# Side-chain substitutions in a minibinder directed at TonB

An extended stretch of protein chain poses a double chemical problem: its backbone carries polar groups that need hydrogen-bond partners once water is displaced, while its nonpolar side chains call for a complementary greasy surface. The site considered here, on protein TonB from Alteromonadales, combined such strands with loops, and an 80-residue helical minibinder had to fit against both. All structures and binding outcomes described were computed predictions, and none came from an assay.

Target sequence: MKYIITTLTSLFLLTACSTTHLPDSPNSTLIMPSPAEYPIKSVREKIEGSVTMSFDVDTSGKPVNIKVIKAEPVKIFDKAAIRSLSKWRYAPKVVNGIAVVDEDLEMTIDFNLAK

Starting binder sequence: SPADDEIIEIAKYILDRYLVYGTPPESEVLKSLKYFRDRLSSEEVADRLLRELFEVPMKRGLSREDAENLMARIKEAFAQ

In silico complex, binder last:
Amino acid sequence: MKYIITTLTSLFLLTACSTTHLPDSPNSTLIMPSPAEYPIKSVREKIEGSVTMSFDVDTSGKPVNIKVIKAEPVKIFDKAAIRSLSKWRYAPKVVNGIAVVDEDLEMTIDFNLAK
Amino acid sequence: SPADDEIIEIAKYILDRYLVYGTPPESEVLKSLKYFRDRLSSEEVADRLLRELFEVPMKRGLSREDAENLMARIKEAFAQ
Repeated sequence: MKYIITTLTSLFLLTACSTTHLPDSPNSTLIMPSPAEYPIKSVREKIEGSVTMSFDVDTSGKPVNIKVIKAEPVKIFDKAAIRSLSKWRYAPKVVNGIAVVDEDLEMTIDFNLAK
Repeated sequence: SPADDEIIEIAKYILDRYLVYGTPPESEVLKSLKYFRDRLSSEEVADRLLRELFEVPMKRGLSREDAENLMARIKEAFAQ
């Protein structure tokens, strides 16, 4: 994982170091997911669920402005989901050669226990 | 090349995490895989990526039919 992170950073930096024009990309692209940590109490009580969040991706590829828009059950998984998404990294959206903020993305994180 | 090897390993990791956790949604996984495929050095390496991606669902114990259907969706995404 450390080696993969270094490679992704190098690829991104090479693109950013070209002149003022990056290759256009109509959408942010996920390049590093991070799993959610399952709350210990929920493991013990065998509670499963899901959290749907809205967020933006900033010009550096970082999820920002994360808001829970639906959670089942309410509140139980919200913090774990937000913490997970905040660690995800994207290749940013690029318009006319410039990285721009990508707004109003949605993501659902499921919490399921292995059988 | 070393860059190609690393890209392939990241792609396999993303697919593996998707199969284990169901996250992100498959549509996002397909976008990520295409992004990585488009950055490979040659069509020969892209063919290698497809072969190595097939190993991921097989190691996770998906039926051959389900693994082949997943690969068909990946190939379709690459063609876009």

The binder faced the target with helix 1, helix 2 and the loop between them. Each design was made from the best design so far and compared with it, and all substitutions were in the binder.

(1) K31->H replaced a helix 2 lysine that only grazed target T29. The mutant was predicted to bind less avidly than the starting design and was set aside. It could not be placed on the target with confidence, so no contacts were available to explain the loss.

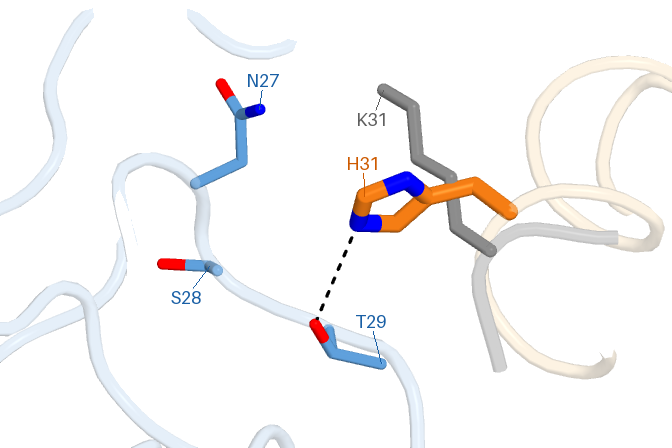
K31->H beside target N27, S28 and T29, with the old side chain in gray, the new one in orange and target residues in blue. In every panel, a dashed line is a polar contact in that particular model; a bond that most other predictions lack is treated as absent in the text.

(2) I10->K put a charged side chain in place of a helix 1 isoleucine that rested against target I4 and L8. Under this substitution, predicted affinity moved sharply upward, and the variant became the best design so far. K10 had no persistent partner in this model. One possibility is that the isoleucine had encouraged an unproductive association with the target's greasy N-terminal segment.

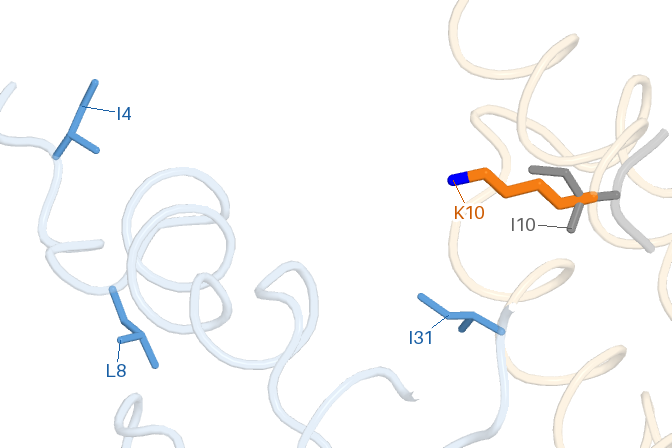
I10->K with target I4, L8 and I31.

(3) Y21->L/P24->Y changed a helix 1 tyrosine lying against target P35 and a loop proline nestled among target L30, W88 and M107. The pair greatly weakened predicted binding and was dropped. No reliable binding arrangement emerged. A tyrosine may have been too large for the proline's niche, although the effects of the two substitutions could not be separated.

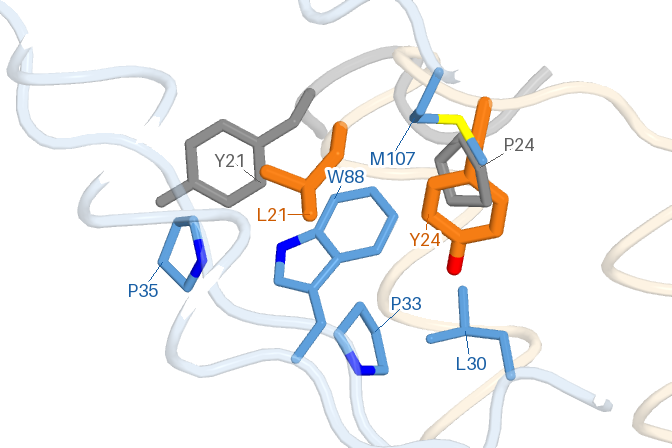
Y21->L/P24->Y with target L30, P33, P35, W88 and M107.

(4) S32->M/R39->V altered helix 2, where S32 hydrogen-bonded to the backbone of target L30 and R39 brushed target L22 and P23. When the pair was introduced, the computed verdict was severe impairment, and neither was kept. The complex could not be modelled with confidence. Methionine lacks the serine hydroxyl, which offered a plausible cause, but R39->V may also have contributed.

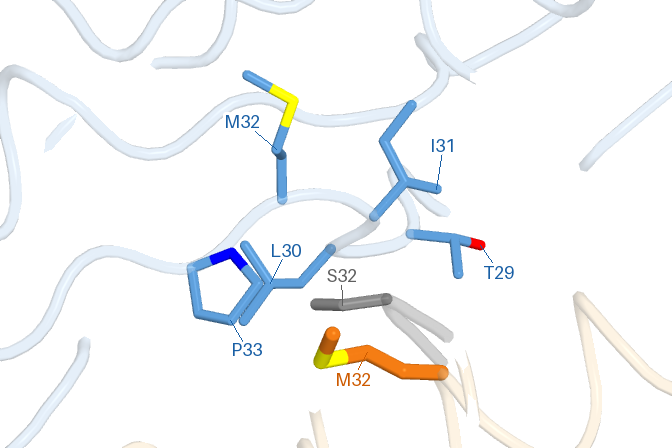
S32->M with the target stretch from T29 to P33.

(5) I14->L exchanged a helix 1 isoleucine, in contact with target I31 and P33, for its isomer. The resulting binder was a weaker predicted hit than the best design so far, so I14 stayed. L14 still reached target P33 but met L30 in place of I31, suggesting that side-chain shape mattered here even when size and hydrophobicity were conserved.

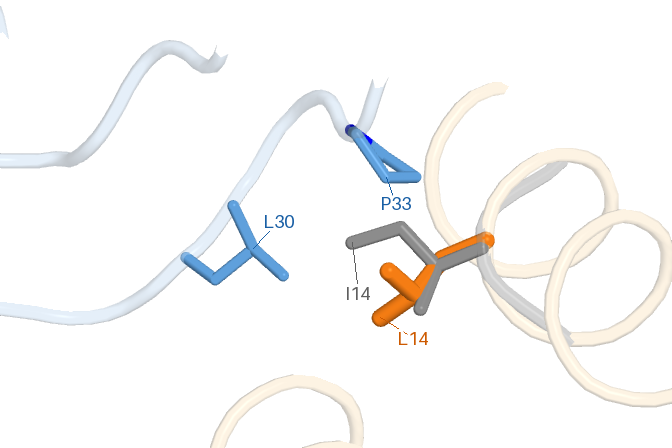
I14->L with target L30 and P33, the old binder laid onto the new pose.

(6) P24->D placed an acid at the loop position that touched target L30, W88 and M107. As a result, predicted affinity decreased steeply, and the proline was retained. The variant found no dependable position on the target. Burying a carboxylate among nonpolar groups would probably be costly, and the loop may also have missed the rigidity of proline.

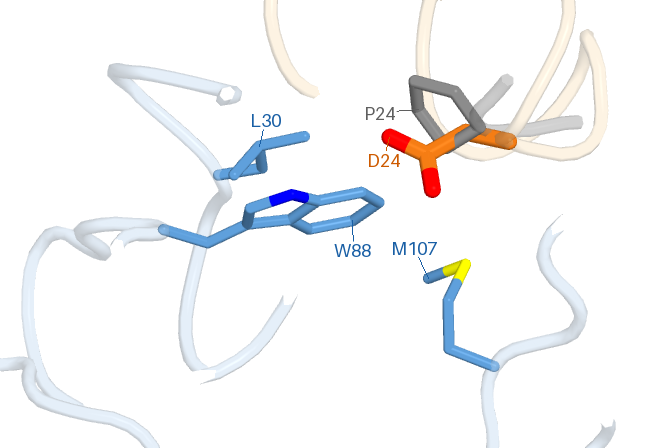
P24->D with target L30, W88 and M107, the variant laid onto the earlier design's pose.

(7) Y21->Q/M58->L replaced the tyrosine against target P35 and a helix 3 methionine with no lasting target contact. The mutant was expected to bind more avidly than the best design so far, and both substitutions were carried forward with K10. Q21 lightly touched target P35, D110 and N112, while L58 remained off the interface. Binder P24 traded target M107 for P33, and binder E28 picked up M107. The loop may have settled more favorably, but neither substitution could be credited alone.

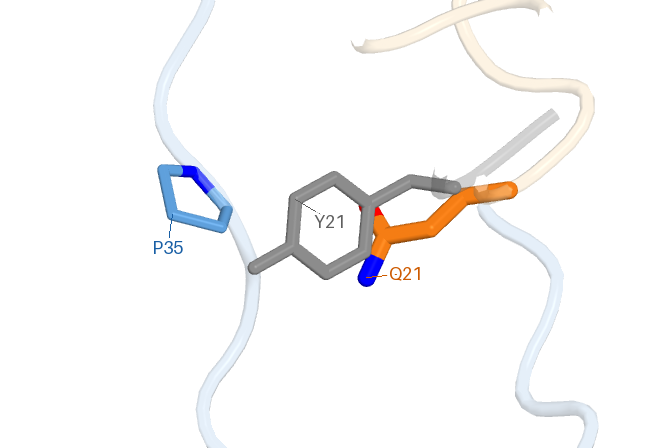
Y21->Q beside target P35.

(8) K10->R/K31->R exchanged two lysines, of which K10 by now lay against target M32 and K31 skimmed target T29. Under the pair, modelled affinity moved far downward, and both lysines were kept. R31 hydrogen-bonded to target N27, T29 and the S28 backbone, whereas R10 scarcely reached target I31 and M32. The binder shifted, its Y13 losing target M32 and its T23 leaving target W88 and I109 for the T108 backbone. The added hydrogen bonds apparently did not compensate for the disturbed packing.

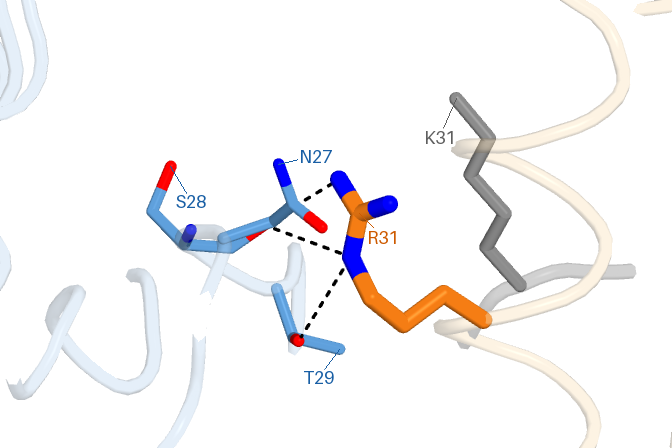
K31->R with target N27, S28 and T29.

(9) R64->S shortened a helix 4 arginine that had no regular partner on the target. The substitution had essentially no effect on predicted binding and was not adopted. S64 likewise stayed clear of the target. The contact between binder E28 and target M107 disappeared, which suggested that it contributed little.

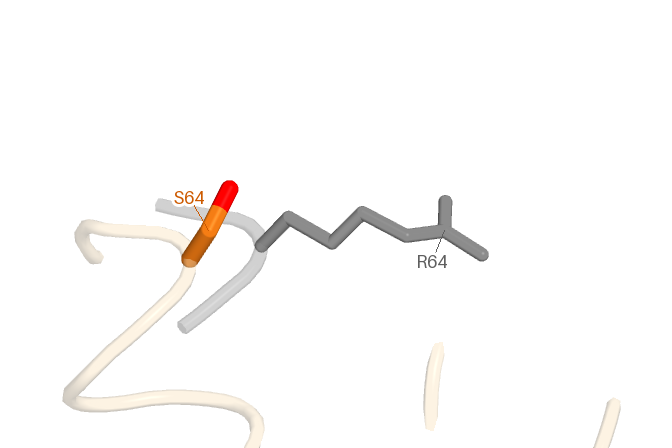
R64->S, with no target residue near enough to be drawn.

(10) P25->A replaced the loop proline that leaned on target M107. With alanine introduced, the predicted verdict for binding was impairment, and P25 was retained. A25 made no stable contact, and binder T23, P24 and E28 lost target I109, P33 and M107, respectively. The proline ring probably held the loop in a shape that positioned its neighbors.

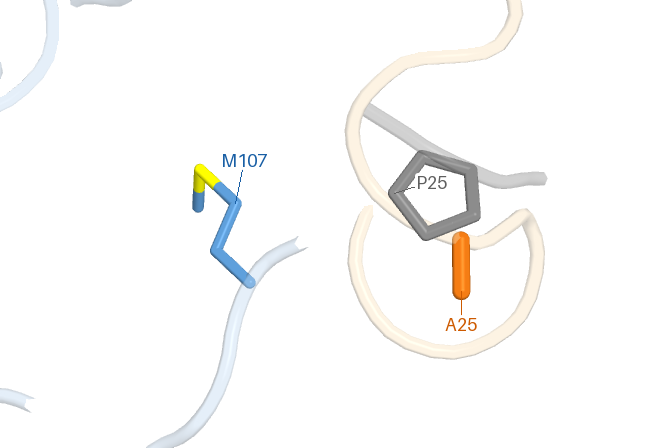
P25->A beside target M107.

(11) L30->K put a charge at a binder helix 2 position that did not consistently touch the target. This binder was a weaker computed hit than the best design so far and was discarded. K30 found no partner either, and binder R17 gained contact with target P35, so the contacts did not explain the result. The leucine may have supported the binder's own fold.

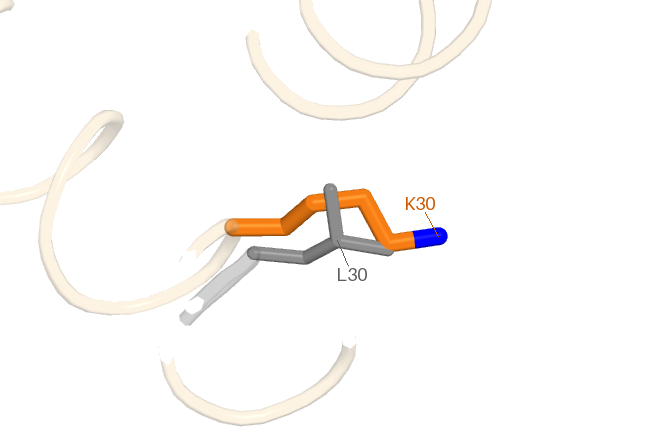
L30->K in the binder, with no target residue near enough to be drawn.

(12) P25->M offered a longer, flexible nonpolar side chain in place of the proline against target M107. Predicted affinity decreased greatly as a result, and the proline again stayed. M25 did not engage the target, and the same neighboring contacts vanished as with alanine. Since both a small and a large replacement fared poorly, proline's backbone constraint seemed more important than nonpolar bulk.

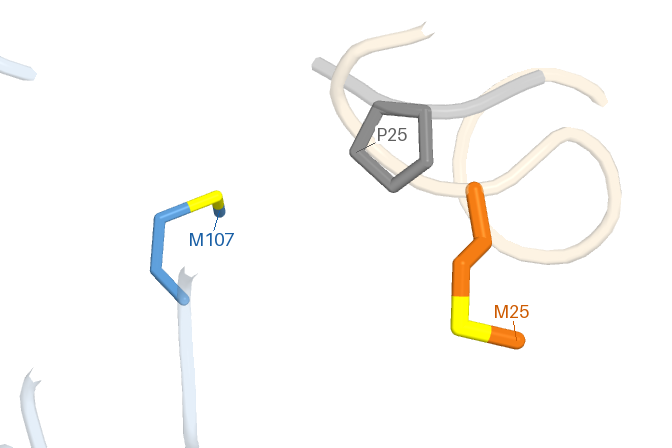
P25->M beside target M107.

(13) T23->V swapped a hydroxyl for a methyl group on a loop residue touching target W88 and I109. The mutant was predicted to bind less avidly than the best design so far and was not kept. V23 preserved both contacts, but binder P24 moved from target P33 to M107, and binder E28 lost M107. The cost may have come from a subtle repositioning of the loop.

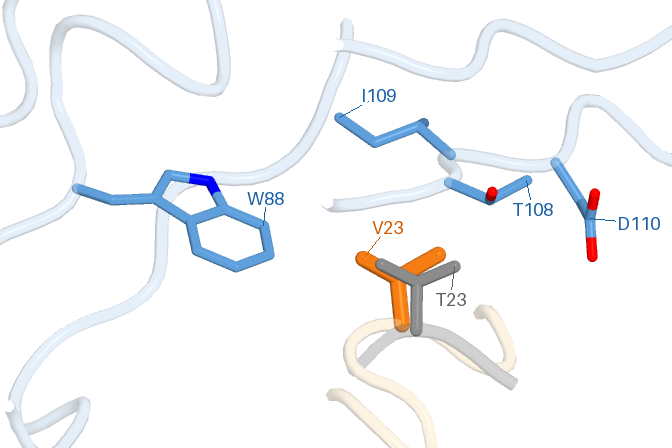
T23->V with target W88, T108, I109 and D110.

(14) M71->L changed a helix 4 methionine that lay outside the interface. Under this substitution, computed affinity did not move appreciably, and M71 was left in place. L71 made no sustained target contact either, consistent with a conservative exchange away from the binding surface.

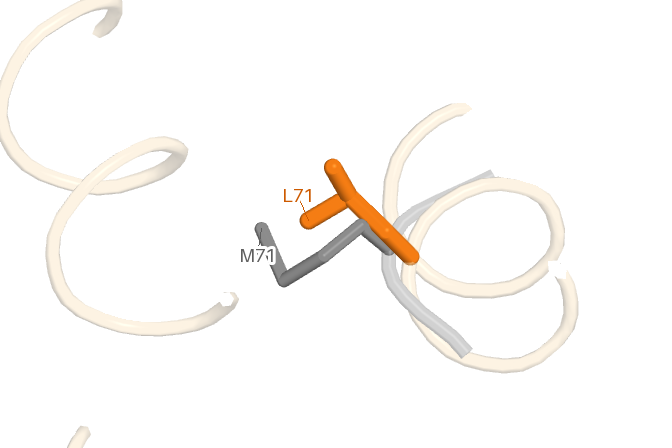
M71->L, with no target residue near enough to be drawn.

(15) I14->F/F36->R altered residues on helices 1 and 2 that both pressed on target I31, with I14 also touching target P33. The pair severely weakened predicted binding and was rejected. No trustworthy model of the complex resulted. Extra bulk and a new charge probably suited the nonpolar surroundings of target I31 poorly, although this design could not apportion the loss.

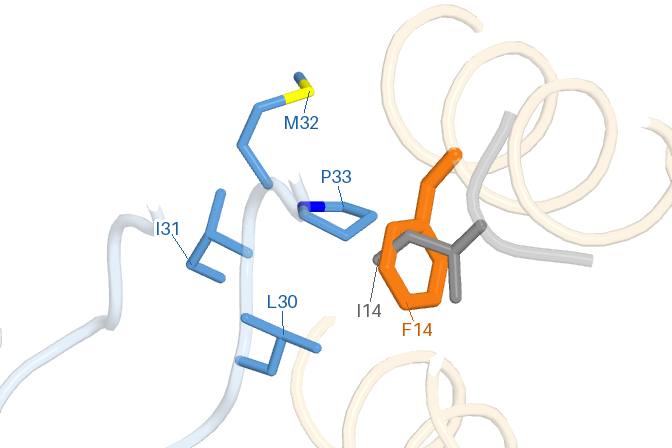
I14->F with target L30, I31, M32 and P33.

(16) R17->F replaced a helix 1 arginine that made only glancing contact with target P33 and P35. Once it was introduced, the predicted verdict was improvement, and the variant became the best design so far. F17 lay against target P33, S34, P35 and W88. Binder Y13 and T23 gained hydrogen bonds to the backbone of target P33 and T108, respectively, while binder P24 took over target M107 from P25. A flat aromatic ring likely matched this proline and tryptophan surface better than a flexible, charged chain.

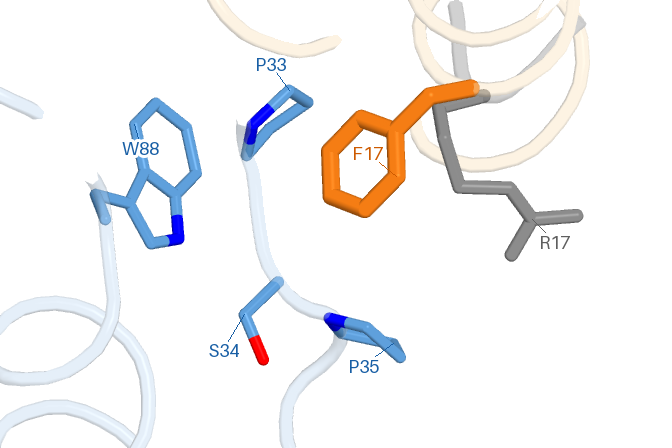
R17->F with target P33, S34, P35 and W88.

(17) S32->V replaced the helix 2 serine that hydrogen-bonded to the backbone of target L30. The valine binder was a far weaker predicted hit than the best design so far, and S32 remained. V32 touched target L30 without that bond, and binder T23 and P24 both lost target W88. Nonpolar contact apparently could not replace a partner for the backbone, in keeping with the earlier design containing S32->M.

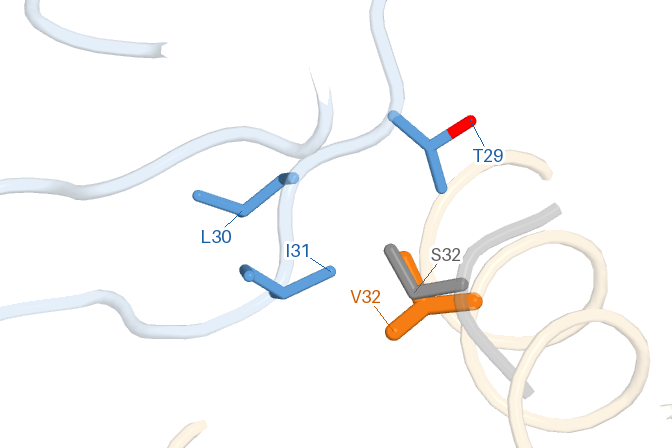
S32->V with target T29, L30 and I31.

(18) T23->W enlarged the loop threonine, which now touched target W88 and hydrogen-bonded to the backbone of target T108. Predicted affinity held about level as a result, and T23 was retained. W23 spread over target P35, W88, I109 and D110 and bonded to the D110 backbone, but binder K10 lost target M32 and binder F17 lost target W88. The gains and losses appeared to cancel.

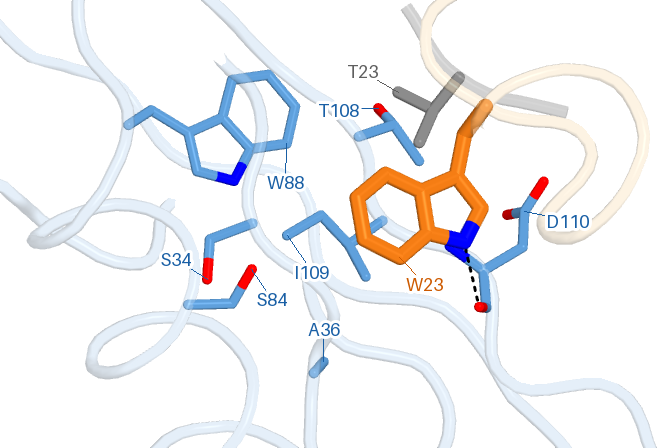
T23->W with nearby target residues, including W88, T108, I109 and D110.

(19) I14->F, on its own, put an aromatic ring where isoleucine met target I31 and P33. The mutant was expected to bind less avidly than the best design so far and was set aside. F14 kept both contacts and added target L30, yet binder F17 and P24 lost target W88. As with leucine, a different shape seemed to fit less well, here perhaps by propping neighboring residues away from the target.

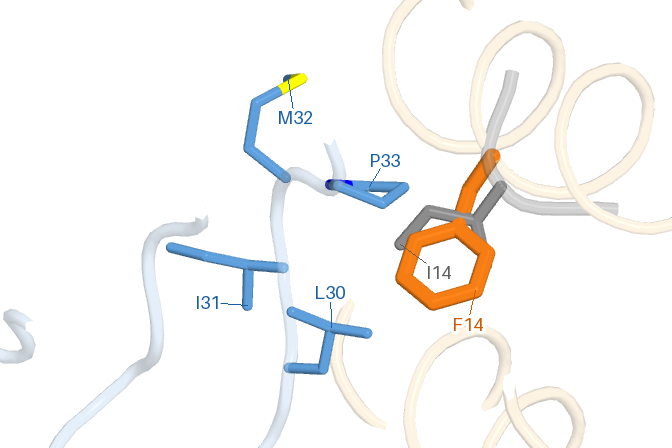
I14->F with the target stretch from L30 to P33.

The best design overall was design 16, which carried I10->K/R17->F/Y21->Q/M58->L. It was predicted to bind far better than the starting design, and its interface was modelled with confidence.

Final binder sequence: SPADDEIIEKAKYILDFYLVQGTPPESEVLKSLKYFRDRLSSEEVADRLLRELFEVPLKRGLSREDAENLMARIKEAFAQ

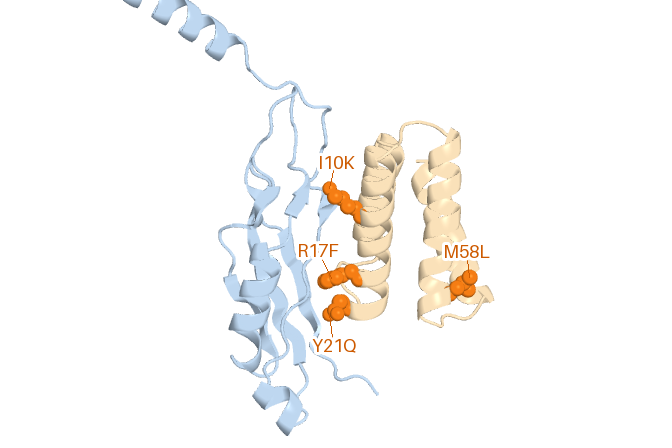
The whole final complex, with the target in pale blue, the binder in pale orange and the side chains that differ from the start as orange spheres.

Taken together, the predictions favored a binder that covered the nonpolar surface of target L30 to P35 and W88 while hydrogen-bonding to the target backbone. On helix 1, this meant isoleucine at position 14 against target I31 and P33, phenylalanine at 17 against the prolines and W88, and lysine over isoleucine at 10. On helix 2, the aromatic Y35 and F36 covered target I31, though neither was varied alone. Binder S32, Y13 and T23 supplied the bonds to the backbone of target L30, P33 and T108, respectively, with the clearest evidence for a small hydroxyl side chain at 32. In the loop, the models preferred proline at 24 and 25 and tolerated tryptophan as an alternative to threonine at 23. Binder Q21 and L58 were favored only as a pair.

The predictions disfavored a nonpolar residue at binder position 32, an acid at 24, replacement of P25, valine at 23, leucine or phenylalanine at 14, lysine at 30 and histidine at 31, while the substitutions in helix 4 made little difference. Larger side chains that added local contacts brought no predicted benefit in designs 8, 18 and 19, in each of which another binder residue lost its hold on target W88.